Side-chain edits to an antibody Fv modelled against ribonuclease P protein component 4

The target is ribonuclease P protein component 4 from Methanosarcinales, or possibly one domain of it.

Target sequence: MRRKNKKEWIREMAHKRIRLLFKLAEESFEKAPRLSNRYVQLAKKISMRHRIRMPRALKRRICKECGTFLVPGSNCRIRIRNDRILTTCLECGMIMRIPF

The modelled site spans helices, loops and an arginine-rich strand, and the binder is an antibody Fv.

Starting design: VH: EVQLQQSGPELVQPGASVKISCKTSGYFNINIGIHWVKQSHGKSLEWIGGIQVQNEKTSYKQSFKDKATLTVDKSSSTAYMELNSLTSEDSAVYYCATTLGEYWGQGTLVTVSA VL: DILLTQSPAILSVSPGERVSFSCRASQSIGDNLHWFQQRINGSPRLLIEYASDLASGIPSRFSGSGSGTDFTLTINSVESEDIADYYCQQRVGMRATFGSGTKLEIK

The predicted pose of the binder on its target:
């Protein structure tokens, strides 16, 4: 009982930290884009350390190639083609093709 | 609109170095990757390398690894390419461009006196 | 280490004719092929991205097709302002390669 509650609490705190780091990344992006990247890389590390599946909406905000925090209209381009969302990183040119 | 303005033409002696600038302005002057391209007179385009502005990570064509050095100055929204140990084979027009190729500088002519 | 082979080196056509430019990759690159125009004394200009997507501001007489290793740029009806060199380019991650180019001449 206590082990399950402690494990659930640890996972819940990790989820909260991941969400907070993405919020900080968003808030930091305009003035401190390197800090924004550090926040999302840390969130990725927390996800791996605790074996937490990161929500797809958050995962899509990290460039798979260069690790940059993606902000549409600034450092990435969004297009819709057929049944796919095409997210292109303007830093490195990686295109992520995401199904609906 | 995004604009890439390059520094003016250079006339240099063999063995010298040159540093070319590429200043970005407009909506996308943050976190846009910059690539550099060489074009010798009457010849095709040749990719030199690229730099990610945000993390300053670079990638080079193997033949340019010891020739070119790419840097950025985020405070001035300017990318730089330094070419060292110049020879007549380095005489060319050099372009900077955004990663997707949507925007290009006007080109910088480098002439290495023979 | 991807090689792009453009053919032919020179295309000579009359105004109003349909013309096609060929680009072949040494290995499959999916749709990661892009086309550029360079007029005399001008900087390169993006025409087509990802094999078939027309870039902003490019006339609809330009089109692109292909995937894998064989790619084609087509001008449906050539105009005098289309006199230029045409290059294909591939991008993989932070690396890029250009083809050798095809010169378009108008008779």
């Amino acid at each position: 009982m206590r082990r399950k509650n402690k494990k659930e609490w640890i996972r819940e705190m990790a989820h909260k930290r991941i969400r907070l780091l993405f919020k900080l990344a968003e808030e930091s992006f305009e003035k401190a884009p390197r800090l924004s990247n550090r926040y999302v890389q840390l969130a990725k590390k927390i996800s791996m350390r605790h074996r937490i599946r990161m929500p797809r909406a958050l995962k899509r905000r990290i460039c798979k190639e260069c690790g940059t925090f993606l902000v549409p209209g600034s450092n990435c381009r969004i297009r819709i083609r057929n049944d796919r969302i095409l997210t292109t990183c303007l830093e490195c040119g990686m295109i992520m093709r995401i199904p609906f | 609109e995004v604009q890439l303005q390059q520094s003016g033409p250079e006339l240099v002696q063999p063995g010298a170095s040159v540093k070319i600038s590429c200043k970005t302005s407009g909506y996308f002057n943050i976190n846009i990757g910059i690539h550099w391209v060489k074009q010798s007179h009457g010849k095709s385009l040749e990719w030199i390398g690229g730099i990610q502005v945000q993390n300053e990570k670079t990638s080079y064509k193997q033949s340019f690894k010891d020739k070119a050095t790419l840097t950025v100055d985020k405070s001035s929204s300017t990318a730089y390419m330094e070419l060292n140990s110049l020879t007549s084979e380095d005489s060319a027009v050099y372009y900077c461009a955004t990663t997707l190729g949507e925007y290009w500088g006007q080109g910088t002519l480098v002439t290495v006196s023979a | 280490d991807i090689l792009l082979t453009q053919s032919p080196a020179i295309l000579s056509v009359s105004p109003g004719e349909r013309v096609s430019f060929s680009c072949r990759a040494s290995q499959s690159i999916g749709d990661n092929l892009h086309w550029f125009q360079q007029r005399i004394n001008g900087s390169p200009r993006l025409l087509i991205e990802y094999a078939s997507d027309l870039a902003s501001g490019i006339p609809s007489r330009f089109s692109g097709s292909g995937s894998g290793t064989d790619f084609t740029l087509t001008i449906n009806s050539v105009e005098s302002e289309d006199i230029a060199d045409y290059y294909c380019q591939q991008r993989v991650g932070m690396r890029a390669t250009f083809g050798s180019g095809t010169k378009l001449e108008i008779k």

Every statement about binding here is inferred from computed structures, with no measurement behind it. Numbering is sequential along each chain; binder residues carry the prefix VH or VL, and all others are the target's.

In the starting model, the VH loops gather around target L90, E91 and C92, and CDR-H2 also reaches the helical residues P33, R34 and N37. Acidic side chains from both chains face target arginines. Each variant is made from the best design so far, the incumbent, and compared with it.

The first variant carries VH N31V in CDR-H1, where the asparagine only grazes F29, N75, L90 and E91. Predicted affinity falls, and the edit is dropped. The model cannot place this variant reliably, so its contacts are unknown. A branched, nonpolar valine may suit this partly polar surface, or the loop's shape, less well.

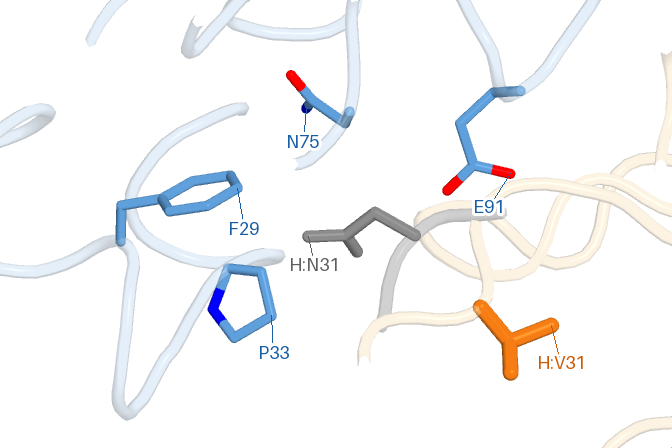
VH N31V is overlaid on the incumbent's pose near F29, P33, N75 and E91, with the old side chain gray, the new one orange and target residues blue. Each close-up shows one of several predicted models, with close polar atoms joined by dashes; the text follows the consensus of the predictions, so the two can differ.

Next, VH I32A, VH L100A and VL G93L are combined. VH L100 in CDR-H3 rests against T88 and L90, while VH I32 brushes L90 and E91, and VL G93 brushes E65 and C92. The variant is a far poorer predicted binder and is discarded. No dependable pose emerges. Lost nonpolar packing around L90 is a plausible cause, although the three edits cannot be separated.

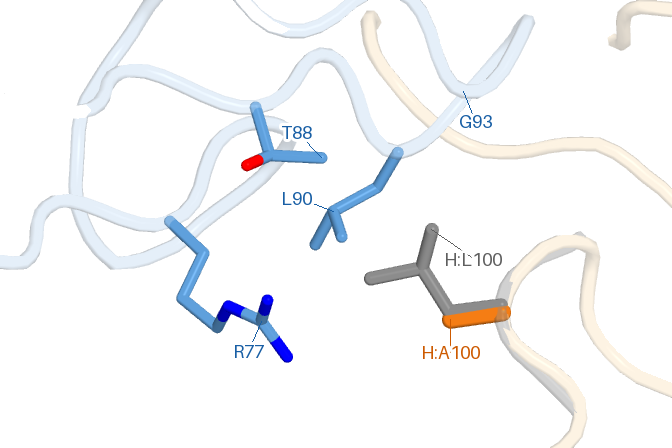
VH L100A is overlaid on the incumbent's pose beside target R77, T88, L90 and G93.

VH I32H alone replaces the CDR-H1 isoleucine that lightly touches L90 and E91. Predicted affinity rises, and this variant becomes the incumbent. The histidine packs against L90, while the salt bridge from VH E56 to R34 is lost. The flat ring probably covers the leucine better than isoleucine does.

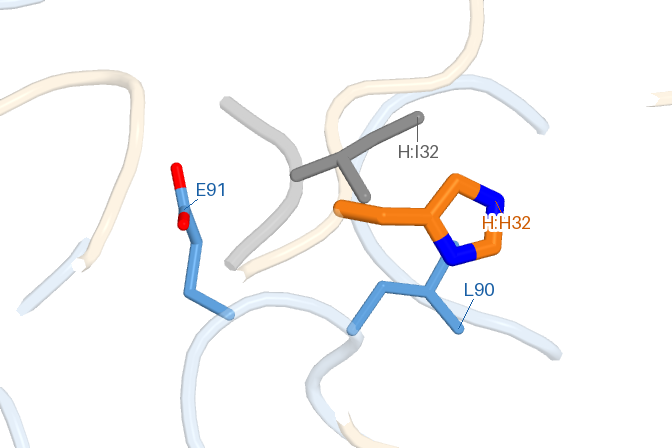
VH I32H is shown with target L90 and E91.

VH G33I is then paired with VL Y50W. The CDR-H1 glycine hydrogen-bonds through its backbone to E91 and the L90 backbone; the CDR-L2 tyrosine lies against I95 and hydrogen-bonds to the backbone of target G93. The pair is predicted to impair binding severely and is not kept. The binding mode is uncertain, but isoleucine may crowd a close backbone approach, and tryptophan lacks the tyrosine's hydroxyl.

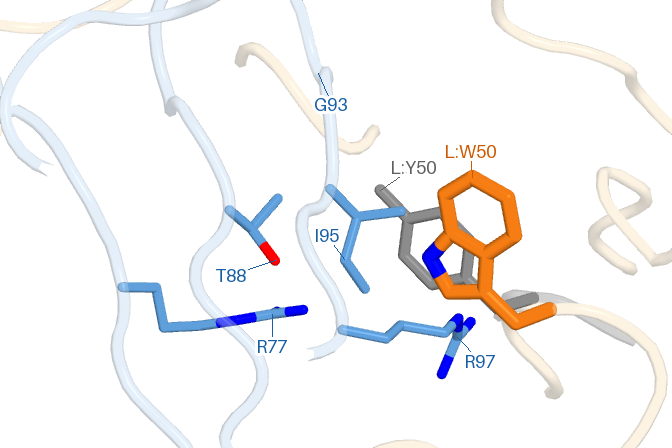
VL Y50W is overlaid on the incumbent's pose among target R77, T88, G93, I95 and R97.

Another variant joins VH N31L, VH E102N and VL D31Q. In the current incumbent, VH N31 hydrogen-bonds to S74 through both backbone and side chain and contacts N75. VH E102 in CDR-H3 forms salt bridges with R77 and R79, and VL D31 in CDR-L1 pairs with R97. Predicted affinity decreases sharply, so the incumbent stands. No reliable complex is obtained. Neutral amides cannot form salt bridges and a leucine side chain cannot hydrogen-bond, so any of these edits could contribute.

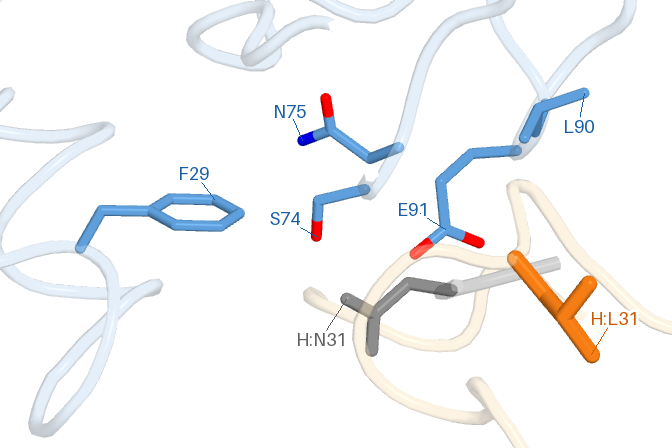
VH N31L is overlaid on the incumbent's pose near target F29, S74, N75, L90 and E91.

VH T99N alters a CDR-H3 threonine that sits against E91 and C92 and hydrogen-bonds to the backbone of L90 and E91. This single edit is predicted to impair binding greatly and is rejected. Its new contacts cannot be assigned with confidence. Asparagine can still hydrogen-bond but lacks the threonine's methyl group, which suggests that shape and nonpolar contact matter here.

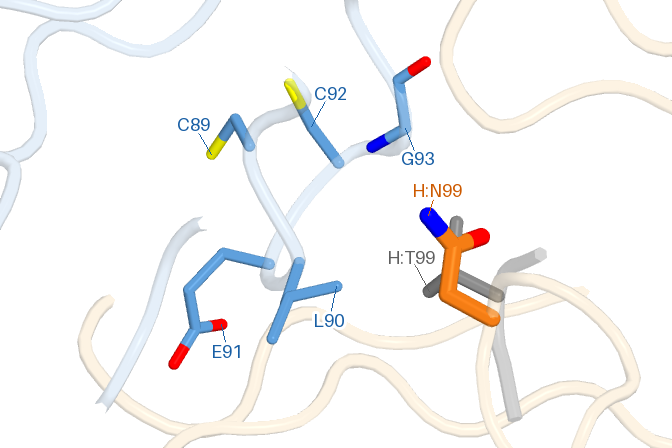
VH T99N is shown against the target stretch from C89 to G93.

VH T99W with VH E102W replaces both that threonine, beside E91 and C92, and the glutamate paired with R77 and R79. Predicted affinity falls steeply, and neither edit is retained. The model finds no trustworthy placement. Two bulky rings may overfill the space around CDR-H3, and the lost negative charge could add to the cost.

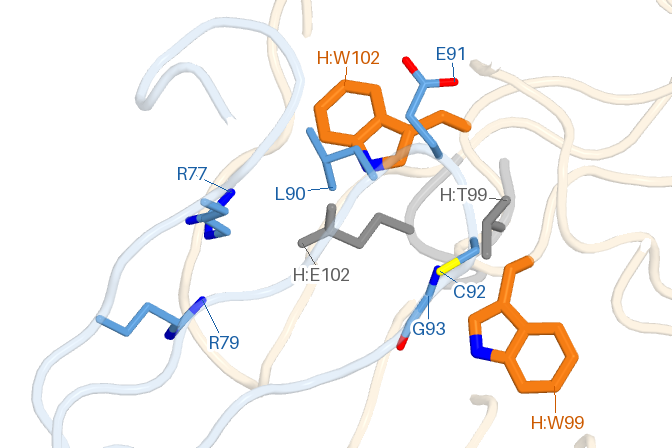
VH T99W and VH E102W are shown with target R77, R79 and L90 to G93.

VL G93H adds a side chain in CDR-L3, where the glycine only skims E65. Predicted affinity is essentially unchanged, and the incumbent keeps its glycine. The histidine does hydrogen-bond to E65, but at the edge of the site such a bond may gain little over bonds to water.

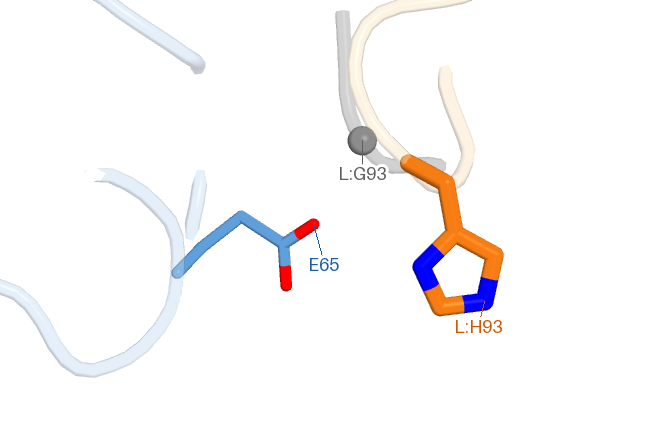
VL G93H is shown with target E65.

In CDR-L2, VL Y50D and VL L54Y are made together. The original tyrosine contacts I95 and the backbone of target G93, and the leucine just reaches R81. The result is a poorer predicted binder and is set aside. VL D50 gains a salt bridge with R79 and a backbone hydrogen bond to R81, whereas VL Y54 finds no stable partner. VL D31 and VL S52 also engage R81, but VH G33 loses its bond to E91, and VH K74 approaches the similarly charged R34. The added polar contacts apparently do not offset these changes and the lost aromatic packing.

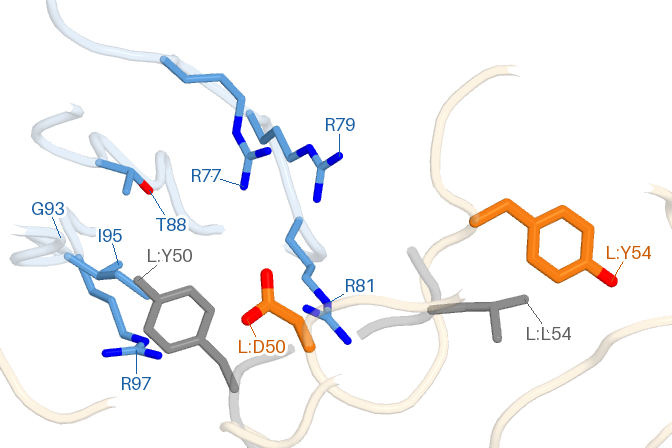
VL Y50D and VL L54Y are shown with target residues including R79, R81, G93 and I95.

VH N29F, VH N31L and VH H32G all lie in CDR-H1. VH N29 bonds to S74 through its backbone, VH N31 engages S74 and N75, and VH H32 covers L90. Together the edits give a much poorer predicted binder, which is not carried forward. Its pose is unresolved. Removing the ring from L90 and making both asparagines hydrophobic may disrupt the loop's fit.

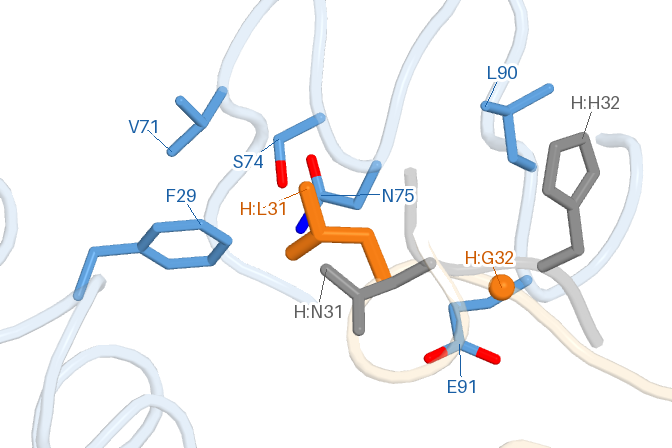
VH N31L and VH H32G are overlaid on the incumbent's pose near target residues including S74, N75 and L90.

VH N29V is tried with VH Q52W, changing the asparagine whose backbone bonds to S74 and the CDR-H2 glutamine lying against C66 and E91. Predicted affinity decreases greatly, leaving the incumbent in place. No credible arrangement of the complex results. Tryptophan may be too large for the space beside C66 and E91, though the valine could also be responsible.

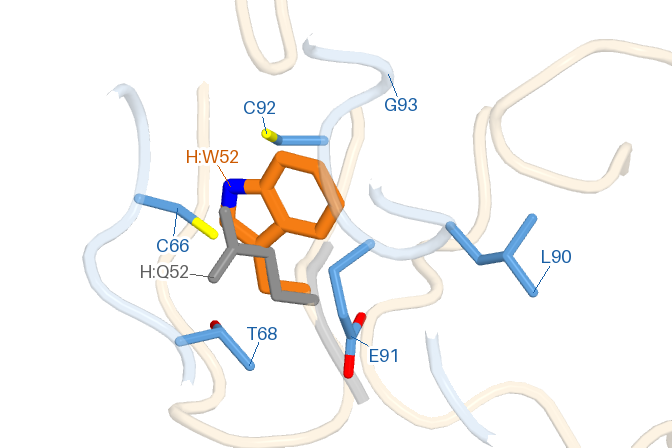
VH Q52W is overlaid on the incumbent's pose beside target C66, T68 and L90 to G93.

VL E49L and VL L54F replace a framework glutamate salt-bridged to R77 and R79 and the leucine at the fringe of R81. They are predicted to impair binding and are dropped. VL L49 lies against R77, VL F54 grazes it, and the pose shifts. VH Q52 moves from C66 to C92, VL N32 bonds to R97, and VH K74 nears R34, while E91 loses its hydrogen bond with VH G33 and its packing with VH T99. The glutamate's charge may help hold the whole Fv in register.

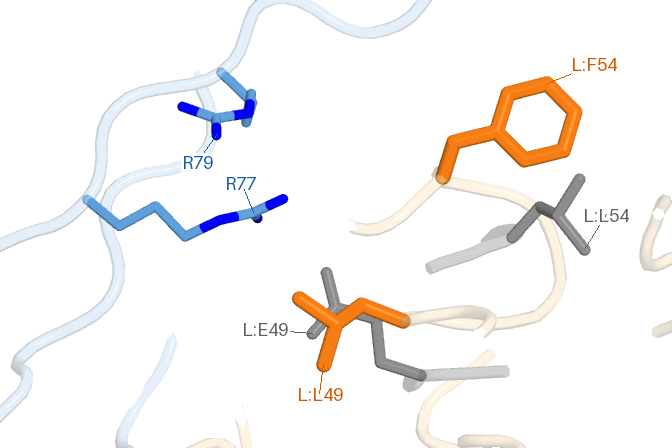
VL E49L and VL L54F are shown with target R77 and R79.

VH N29E puts a charge on the CDR-H1 residue whose backbone bonds to S74. Predicted affinity falls, so the asparagine stays. The glutamate makes no lasting target contact, and nearby VH N31 loses its side-chain bond to S74 and its contact with N75. The asparagine may therefore help shape this part of the loop.

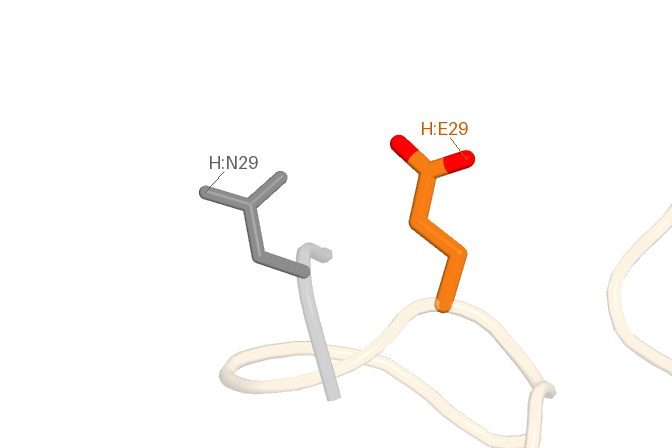
VH N29E is shown with the incumbent overlaid on the variant's pose and no target residue close enough to draw.

A further variant combines VH F28T, VH V53T and VL G30D. VH V53 in CDR-H2 hydrogen-bonds to E91 through its backbone; the other two residues, in CDR-H1 and CDR-L1, have no consistent target contact. The combination is predicted to improve binding, and all three edits enter the incumbent. VH T53 keeps the backbone bond and adds a side-chain bond to E91, while VH T28 and VL D30 remain unengaged. A hydroxyl on a valine-sized side chain is the most visible explanation, but no variant isolates it.

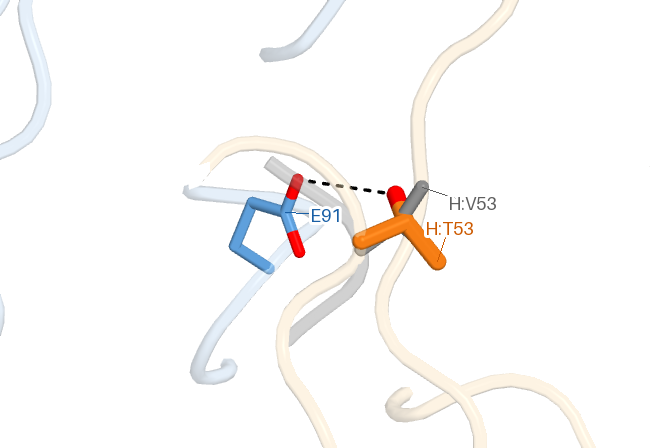
VH V53T is shown with target E91.

VH Q52H and VH T99L are made on this new incumbent. The glutamine contacts C66 and E91, and the threonine contacts E91 and C92 and bonds to the E91 backbone. Predicted affinity increases, and both edits are kept. VH H52 preserves the packing and adds a hydrogen bond to T68, while VH L99 gives up the threonine's bond and settles against target C92 and G93. Elsewhere, VH N29 meets P33 and the backbones of VH T53 and VH Q54 bond to R34, as VH N31 releases S74 and VH Q54 leaves F29. Leucine may supply nonpolar contact that asparagine cannot, without tryptophan's bulk, but the gain belongs to the pair.

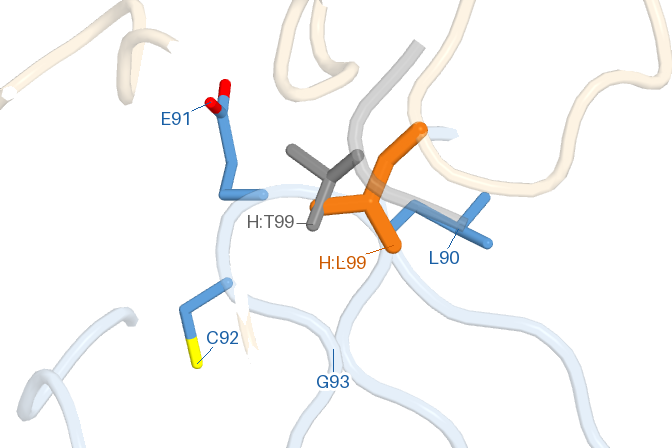
VH T99L is shown with target L90, E91, C92 and G93.

This variant is the best design overall, a far better predicted binder than the start, with a confidently modelled interface. It carries VH F28T, VH I32H, VH Q52H, VH V53T, VH T99L and VL G30D.

Final design: VH: EVQLQQSGPELVQPGASVKISCKTSGYTNINHGIHWVKQSHGKSLEWIGGIHTQNEKTSYKQSFKDKATLTVDKSSSTAYMELNSLTSEDSAVYYCATLLGEYWGQGTLVTVSA VL: DILLTQSPAILSVSPGERVSFSCRASQSIDDNLHWFQQRINGSPRLLIEYASDLASGIPSRFSGSGSGTDFTLTINSVESEDIADYYCQQRVGMRATFGSGTKLEIK

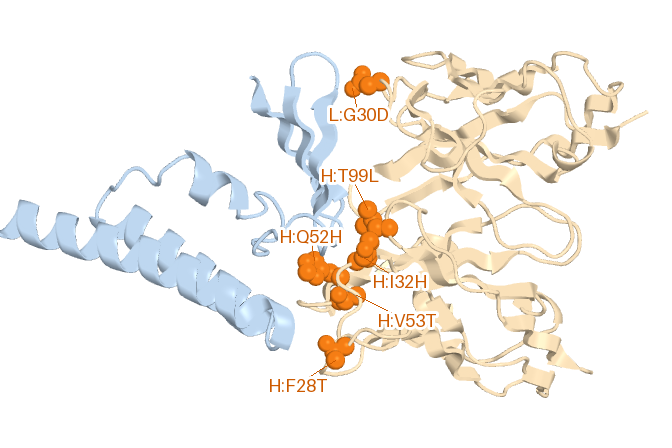
The final complex is shown with the target pale blue, the binder pale orange and side chains that differ from the start as orange spheres.

The predictions favor a binder that closely encloses the target segment from L90 to G93. That means glycine at VH 33 for backbone pairing, and histidine at VH 32 with leucine at VH 100 to cover L90. On the evidence of combined edits, they also favor a small hydroxyl side chain at VH 53 for E91, a compact polar ring at VH 52 for C66 and T68, and a medium aliphatic side chain at VH 99. Around this core, the preferred designs keep acids at VH 102, VL 31, VL 49 and VL 53 opposite R77, R79 and R81, tyrosine at VL 50 against I95, and asparagines at VH 29 and VH 31.

The predictions disfavor glutamate at VH 29, valine at VH 31 and especially asparagine at VH 99. They also disfavor combinations that put tryptophan into the interface, strip the packing from L90 or neutralize the acids facing the arginines. An extra hydrogen bond at the rim, as with E65, need not raise predicted affinity.